# Recognition of an ApaG Domain by a Designed Nanobody

The target was an ApaG domain-containing protein from Verrucomicrobiota. Its site comprised strand residues, including His35, Val49, Phe51 and Tyr101 to Tyr104, bordered by loops bearing Asp37 to Pro42 and Val87 to Glu89.

Target sequence: MASVTGPTPLVLANVQPTGKELPGLRVTVDKVVHHRDVNFPPETPHAFVYFLTISNLSQETVKLLGRKWIIRAPDGTIEIVEGDGIVGETPTLPPGEKFSYNSYHLAGGPLTAEGSFHGTTQSGERIYTRIPVFALTPPSDPS

Starting nanobody: EVQLVESGGGLVQAGGSLRLSCVASGIKVSSTVLAWYRQPPGNERDWVATISADFTDYADSVKGRFTVSRDNAKNTLYLQMNSLEPEDTATYYCWDILTDIWGQGTLVTVSS

Residues are numbered sequentially along each chain, without an antibody numbering scheme. All structures and effects on binding were computed, not measured. Each mutant was built on, and compared with, the best design so far, called the baseline.

## T50M

Thr50, in the binder's CDR2, packed against the target's Tyr104. With T50M, the binder was expected to bind far more tightly, and this mutant became the baseline. Methionine kept the contact, added a backbone hydrogen bond to Tyr104 and reached the target's Phe40. Its long, flexible, nonpolar side chain probably bridged aromatic rings that threonine was too short to span.

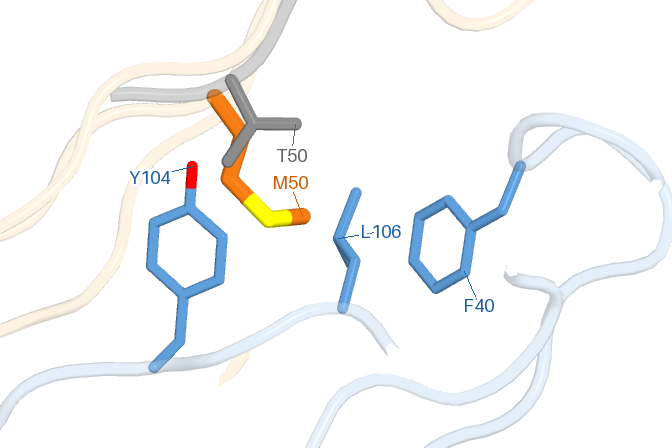
T50M beside target Phe40, Tyr104 and Leu106, with the old side chain gray, the new one orange and target residues blue. Here and below, any dashes link polar atoms that lie close in one sampled model; the text goes by what most predictions agree on, which may be fewer bonds.

## F55L

F55L replaced a CDR2 ring that lay against the target's Trp69, Val81 and Tyr104. Predicted affinity was neither raised nor lowered, and the baseline stood. Leucine touched only Tyr104, suggesting that the ring's wider contacts contributed little.

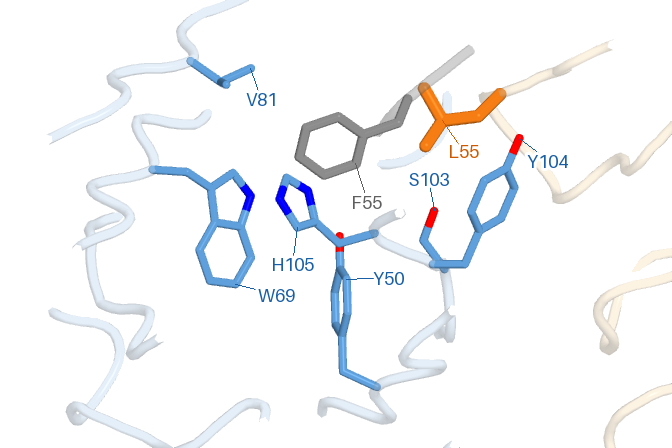
F55L with target Trp69, Val81 and Tyr104.

## I97A

In the binder's CDR3, Ile97 contacted the target's His35 and Val49. I97A appeared highly beneficial to predicted binding and was carried forward. Alanine touched only Val49, while across the interface the binder's Thr32 gained a hydrogen bond to the target's Asn102. Removing bulk near His35 may have let the nanobody settle more favorably against the strands.

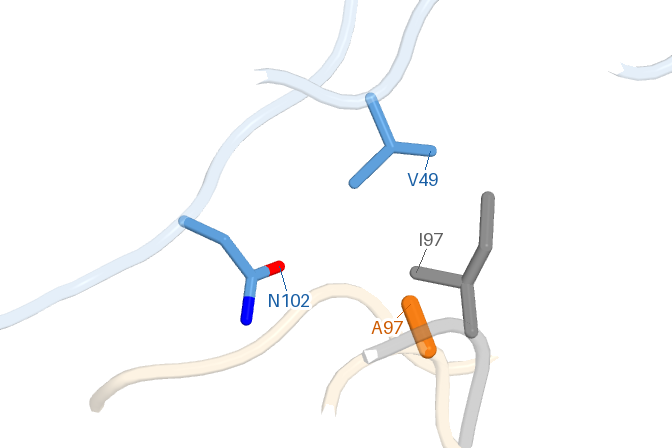
I97A near target Val49 and Asn102, with the earlier binder laid onto the new pose.

## S52R/F55Q

Both replacements lay in CDR2, where Ser52 hydrogen-bonded to the target's Ser103 and packed against it and Tyr104, and Phe55 now touched only Tyr104. In the model, S52R/F55Q performed better than the baseline and succeeded it.

Arginine retained the packing, extended to the target's Val87 and hydrogen-bonded to the Asn102 backbone, while glutamine stayed against Tyr104. The gain came despite a lost salt bridge between binder Asp54 and target Arg67. Arginine's reach offered a plausible explanation, but the replacements were not tested separately.

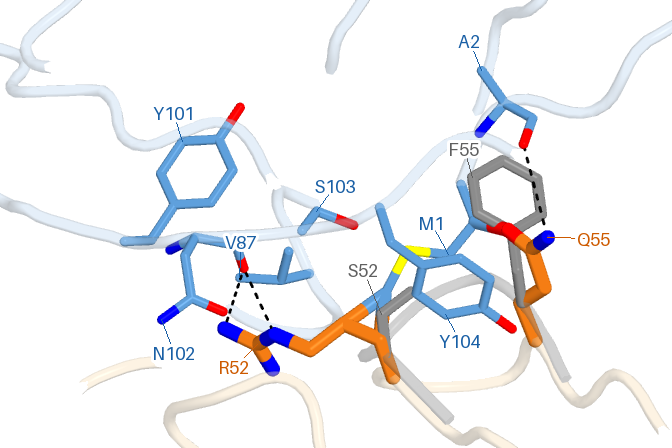
S52R/F55Q with target Val87, Asn102, Ser103 and Tyr104.

## V33G

Val33, in CDR1, packed against the target's Asn102, Ser103 and Tyr104 and made a backbone hydrogen bond to Asn102. The complex bearing V33G was predicted to be far looser, and the replacement was dropped. The model could not place this mutant reliably. Glycine presumably removed central packing and made the hydrogen-bonding backbone more flexible.

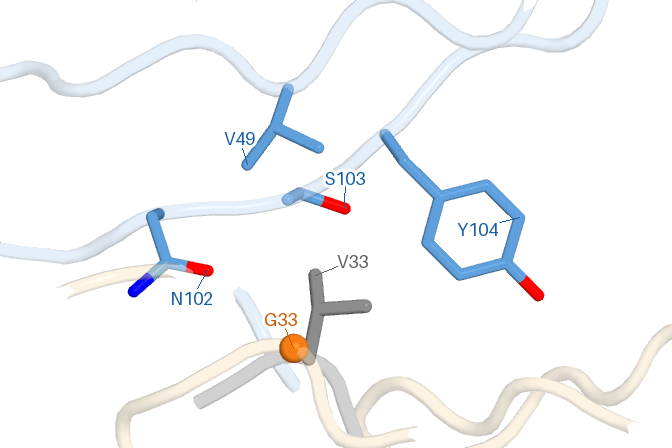
V33G with target Val49, Asn102, Ser103 and Tyr104.

## T56V

Thr56, in CDR2, only grazed the target's Tyr104. In silico, the affinity of T56V was on par with the baseline, which was retained. Valine remained just as peripheral, so exchanging a hydroxyl for a methyl probably mattered little.

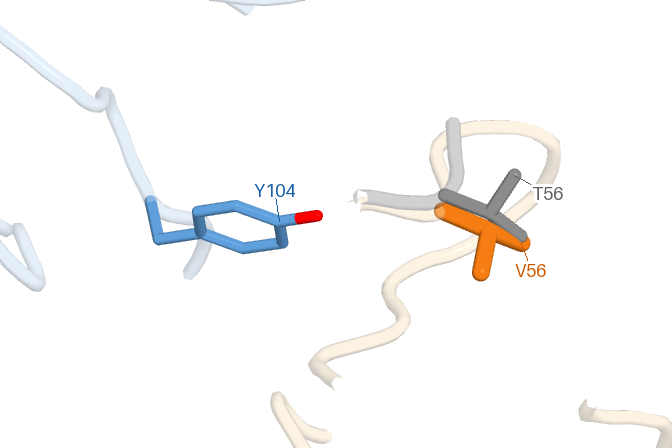
T56V near target Tyr104.

## M50E

The binder's Met50 lay against the target's Phe40 and Tyr104. With M50E, binding was expected to be much weaker, and methionine was kept. No dependable pose emerged. Glutamate has nearly the same reach, but burying its charge against aromatic rings would be costly, so length alone was apparently insufficient.

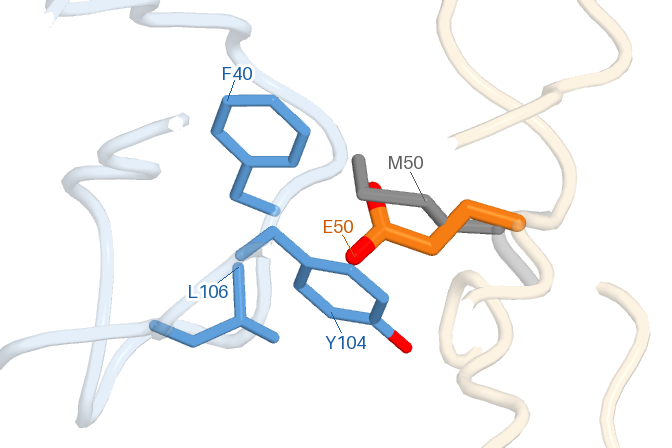
M50E by target Phe40, Tyr104 and Leu106, with the mutant laid onto the earlier design's pose.

## S31D

S31D altered a CDR1 serine in marginal contact with the target's Asn102. Computed affinity was essentially unchanged, and the baseline stood. Aspartate lay near the like charge of the target's Glu89, but water may have screened the repulsion at this edge of the site.

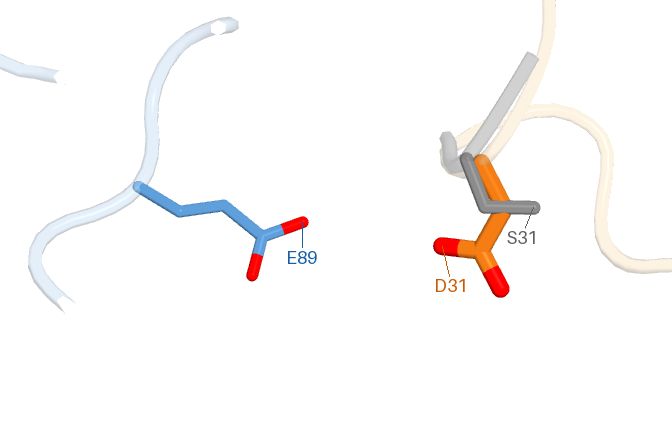
S31D near target Glu89.

## R52K

The binder's Arg52 packed along the target's Val87, Ser103 and Tyr104 and hydrogen-bonded to the Asn102 backbone. R52K appeared detrimental to predicted binding and was not adopted. Of these partners, lysine kept only Tyr104, now hydrogen-bonding to its backbone. Since the charge was conserved, arginine's advantage probably lay in its longer reach and flat guanidinium group.

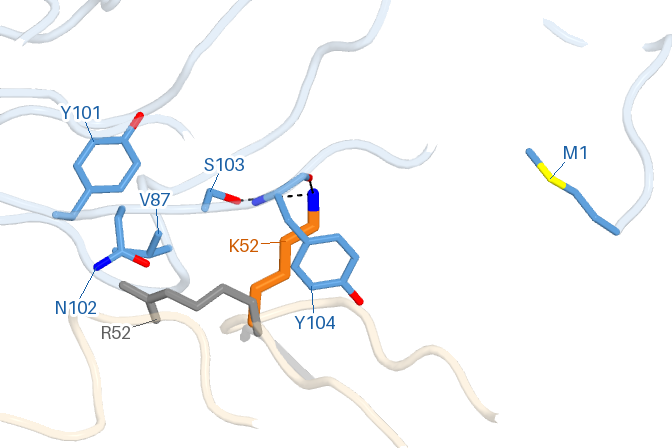
R52K with target Val87, Asn102, Ser103 and Tyr104.

## A97N

The binder's Ala97 rested on the target's Val49. In the predictions, A97N performed far worse than the baseline and was discarded. Asparagine kept that contact and hydrogen-bonded to the target's His35, but binder Thr32 lost its hydrogen bond to target Asn102, and binder Val33 its packing there. The larger side chain may have displaced the binder at a cost the new bond could not repay.

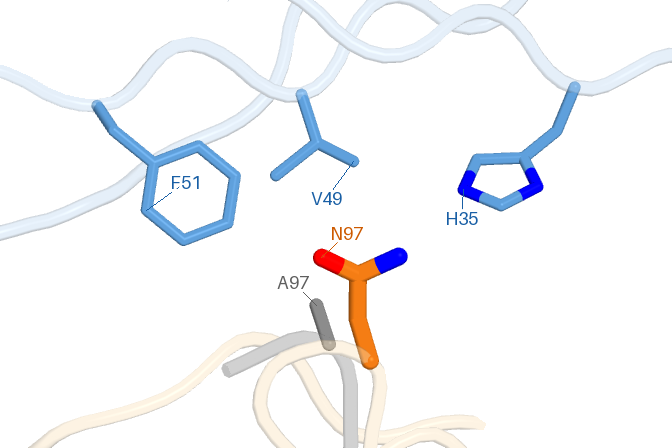
A97N with target His35, Val49 and Phe51.

## A97L

A97L put a larger nonpolar side chain in place of the same alanine, next to the target's Val49. The modelled complex was much looser, so alanine remained. Leucine touched both His35 and Val49 of the target, while binder Thr32 and Val33 lost their hydrogen bonds to target Asn102. Isoleucine, asparagine and leucine had all reached His35 and all fared far worse than alanine, pointing to size rather than polarity as the constraint.

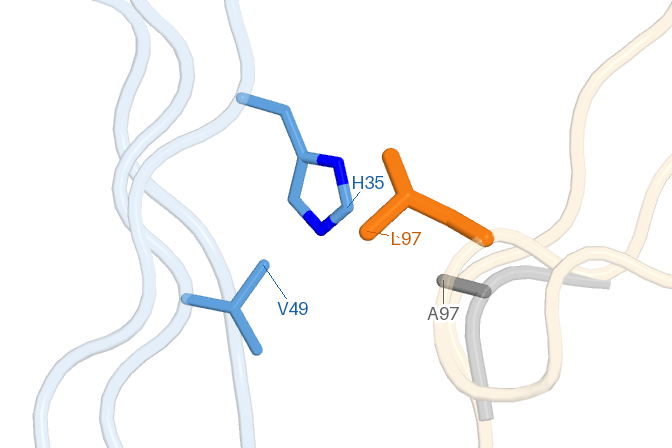
A97L with target His35 and Val49, the earlier binder laid onto the new pose.

## T32M

Thr32, in CDR1, hydrogen-bonded to the target's Asn102. In silico, the affinity of T32M declined sharply, and threonine was kept. Methionine scarcely met Asn102, and new packing between binder Val33 and target Val49 did not compensate. The position seemed to need a compact polar side chain.

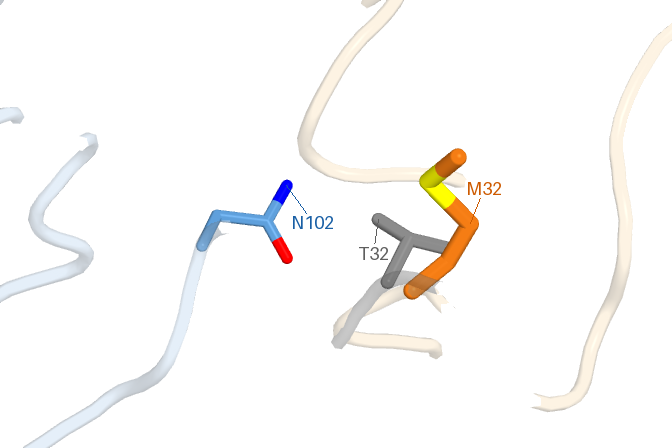
T32M beside target Asn102.

## I51N/R52L

In CDR2, Ile51 only brushed the target's Tyr104, whereas Arg52 engaged its Val87 and Asn102 to Tyr104. With I51N/R52L, the binder was expected to bind far less tightly, and neither replacement was kept. Leucine preserved the packing but not the hydrogen bond to the Asn102 backbone, and Asn51 stayed marginal. That lost bond may have mattered, but position 51 usually faces a nanobody's core, so asparagine could also have unsettled the loop.

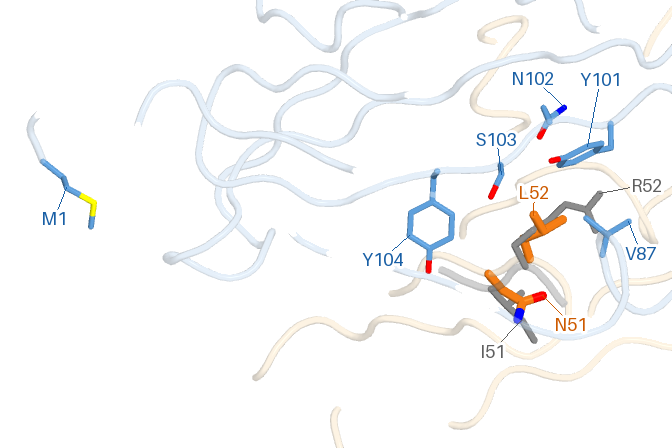
I51N/R52L with target Val87, Asn102, Ser103 and Tyr104.

## L98M

L98M changed a CDR3 leucine that packed against the target's Phe51. Predicted affinity stayed about level, leaving the baseline in place. Methionine made the same contact, suggesting that either nonpolar side chain could cover the ring.

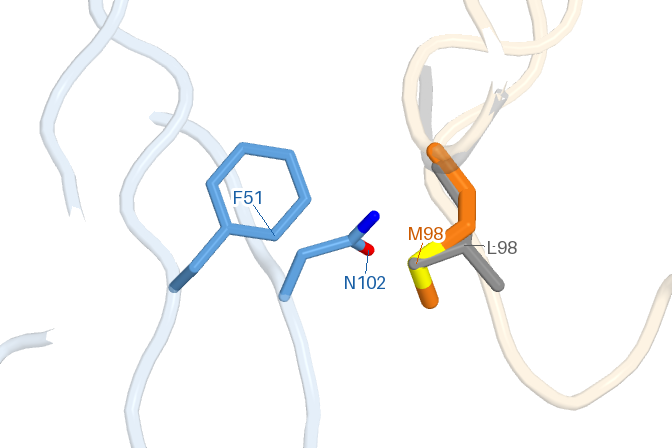
L98M with target Phe51 and Asn102.

## V33I/M50T

This mutant enlarged the binder's Val33, which lay on target Asn102 to Tyr104, and returned Met50, on target Phe40 and Tyr104, to threonine. V33I/M50T appeared strongly detrimental to predicted binding and was set aside. Its position on the target was uncertain. Undoing the earlier gain at position 50 could account for much of the decline, so isoleucine's own effect remained unknown.

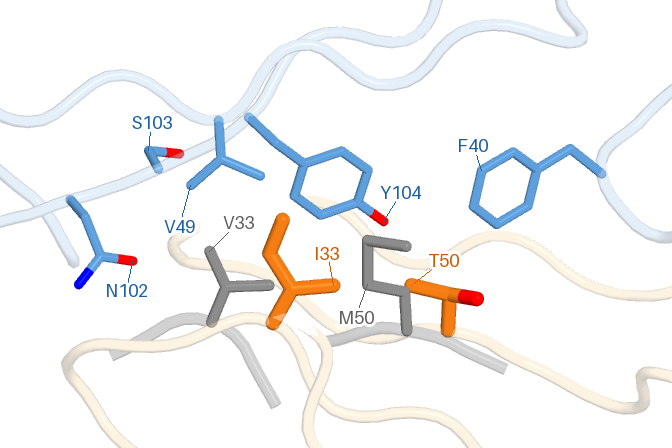
V33I/M50T with target Phe40, Asn102, Ser103 and Tyr104.

## S30T/L98I

Ser30, in CDR1, lay at the fringe of the target's Glu89, and Leu98, in CDR3, against its Phe51. In the model, S30T/L98I performed worse than the baseline and was not retained. Thr30 made no consistent target contact. Ile98 touched both Phe51 and Asn102 of the target, while binder Thr32 and Val33 lost their hydrogen bonds to Asn102. Isoleucine's branch near the backbone may have crowded that residue, although neither replacement was isolated.

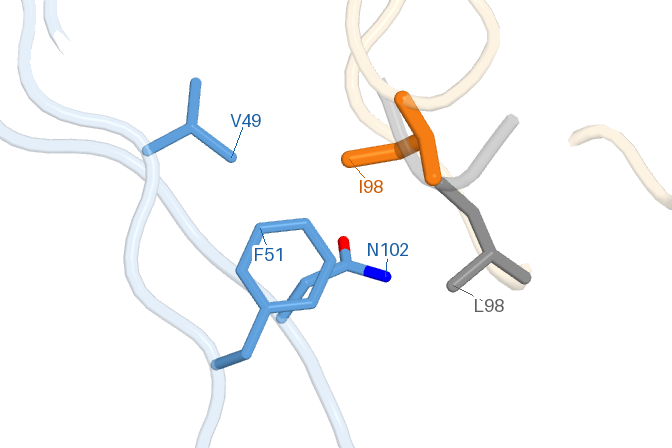
L98I with target Val49, Phe51 and Asn102.

## The resulting design

The best design carried T50M/S52R/F55Q/I97A. It was predicted to bind far better than the starting nanobody, through a confidently modelled interface.

Final sequence: EVQLVESGGGLVQAGGSLRLSCVASGIKVSSTVLAWYRQPPGNERDWVAMIRADQTDYADSVKGRFTVSRDNAKNTLYLQMNSLEPEDTATYYCWDALTDIWGQGTLVTVSS

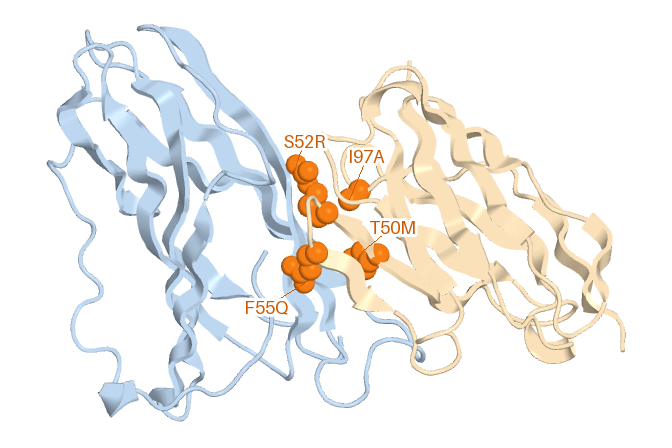
The whole final complex, with the target pale blue, the binder pale orange and side chains that differ from the start as orange spheres.

## What the target favored

The predictions favored a binder gripping the target strand from Asn102 to Tyr104. That meant a small hydrogen-bonding residue such as threonine at binder position 32, valine's packing at 33, and arginine at 52 to reach Val87 and the Asn102 backbone. Position 50 favored long, nonpolar methionine against the target's Phe40 and Tyr104.

In CDR3, position 97 did best with alanine against the target's Val49, and 98 accepted leucine or methionine against Phe51. The binder's Trp47, Asp57 and Trp95 also contacted the target but were never varied. Positions 31, 55 and 56 tolerated the single replacements tried.

The predictions disfavored glycine at binder position 33, a short or acidic residue at 50, lysine at 52, methionine at 32 and added bulk at 97. New contacts were a poor trade when they came with the loss of Thr32's hydrogen bond to the target's Asn102.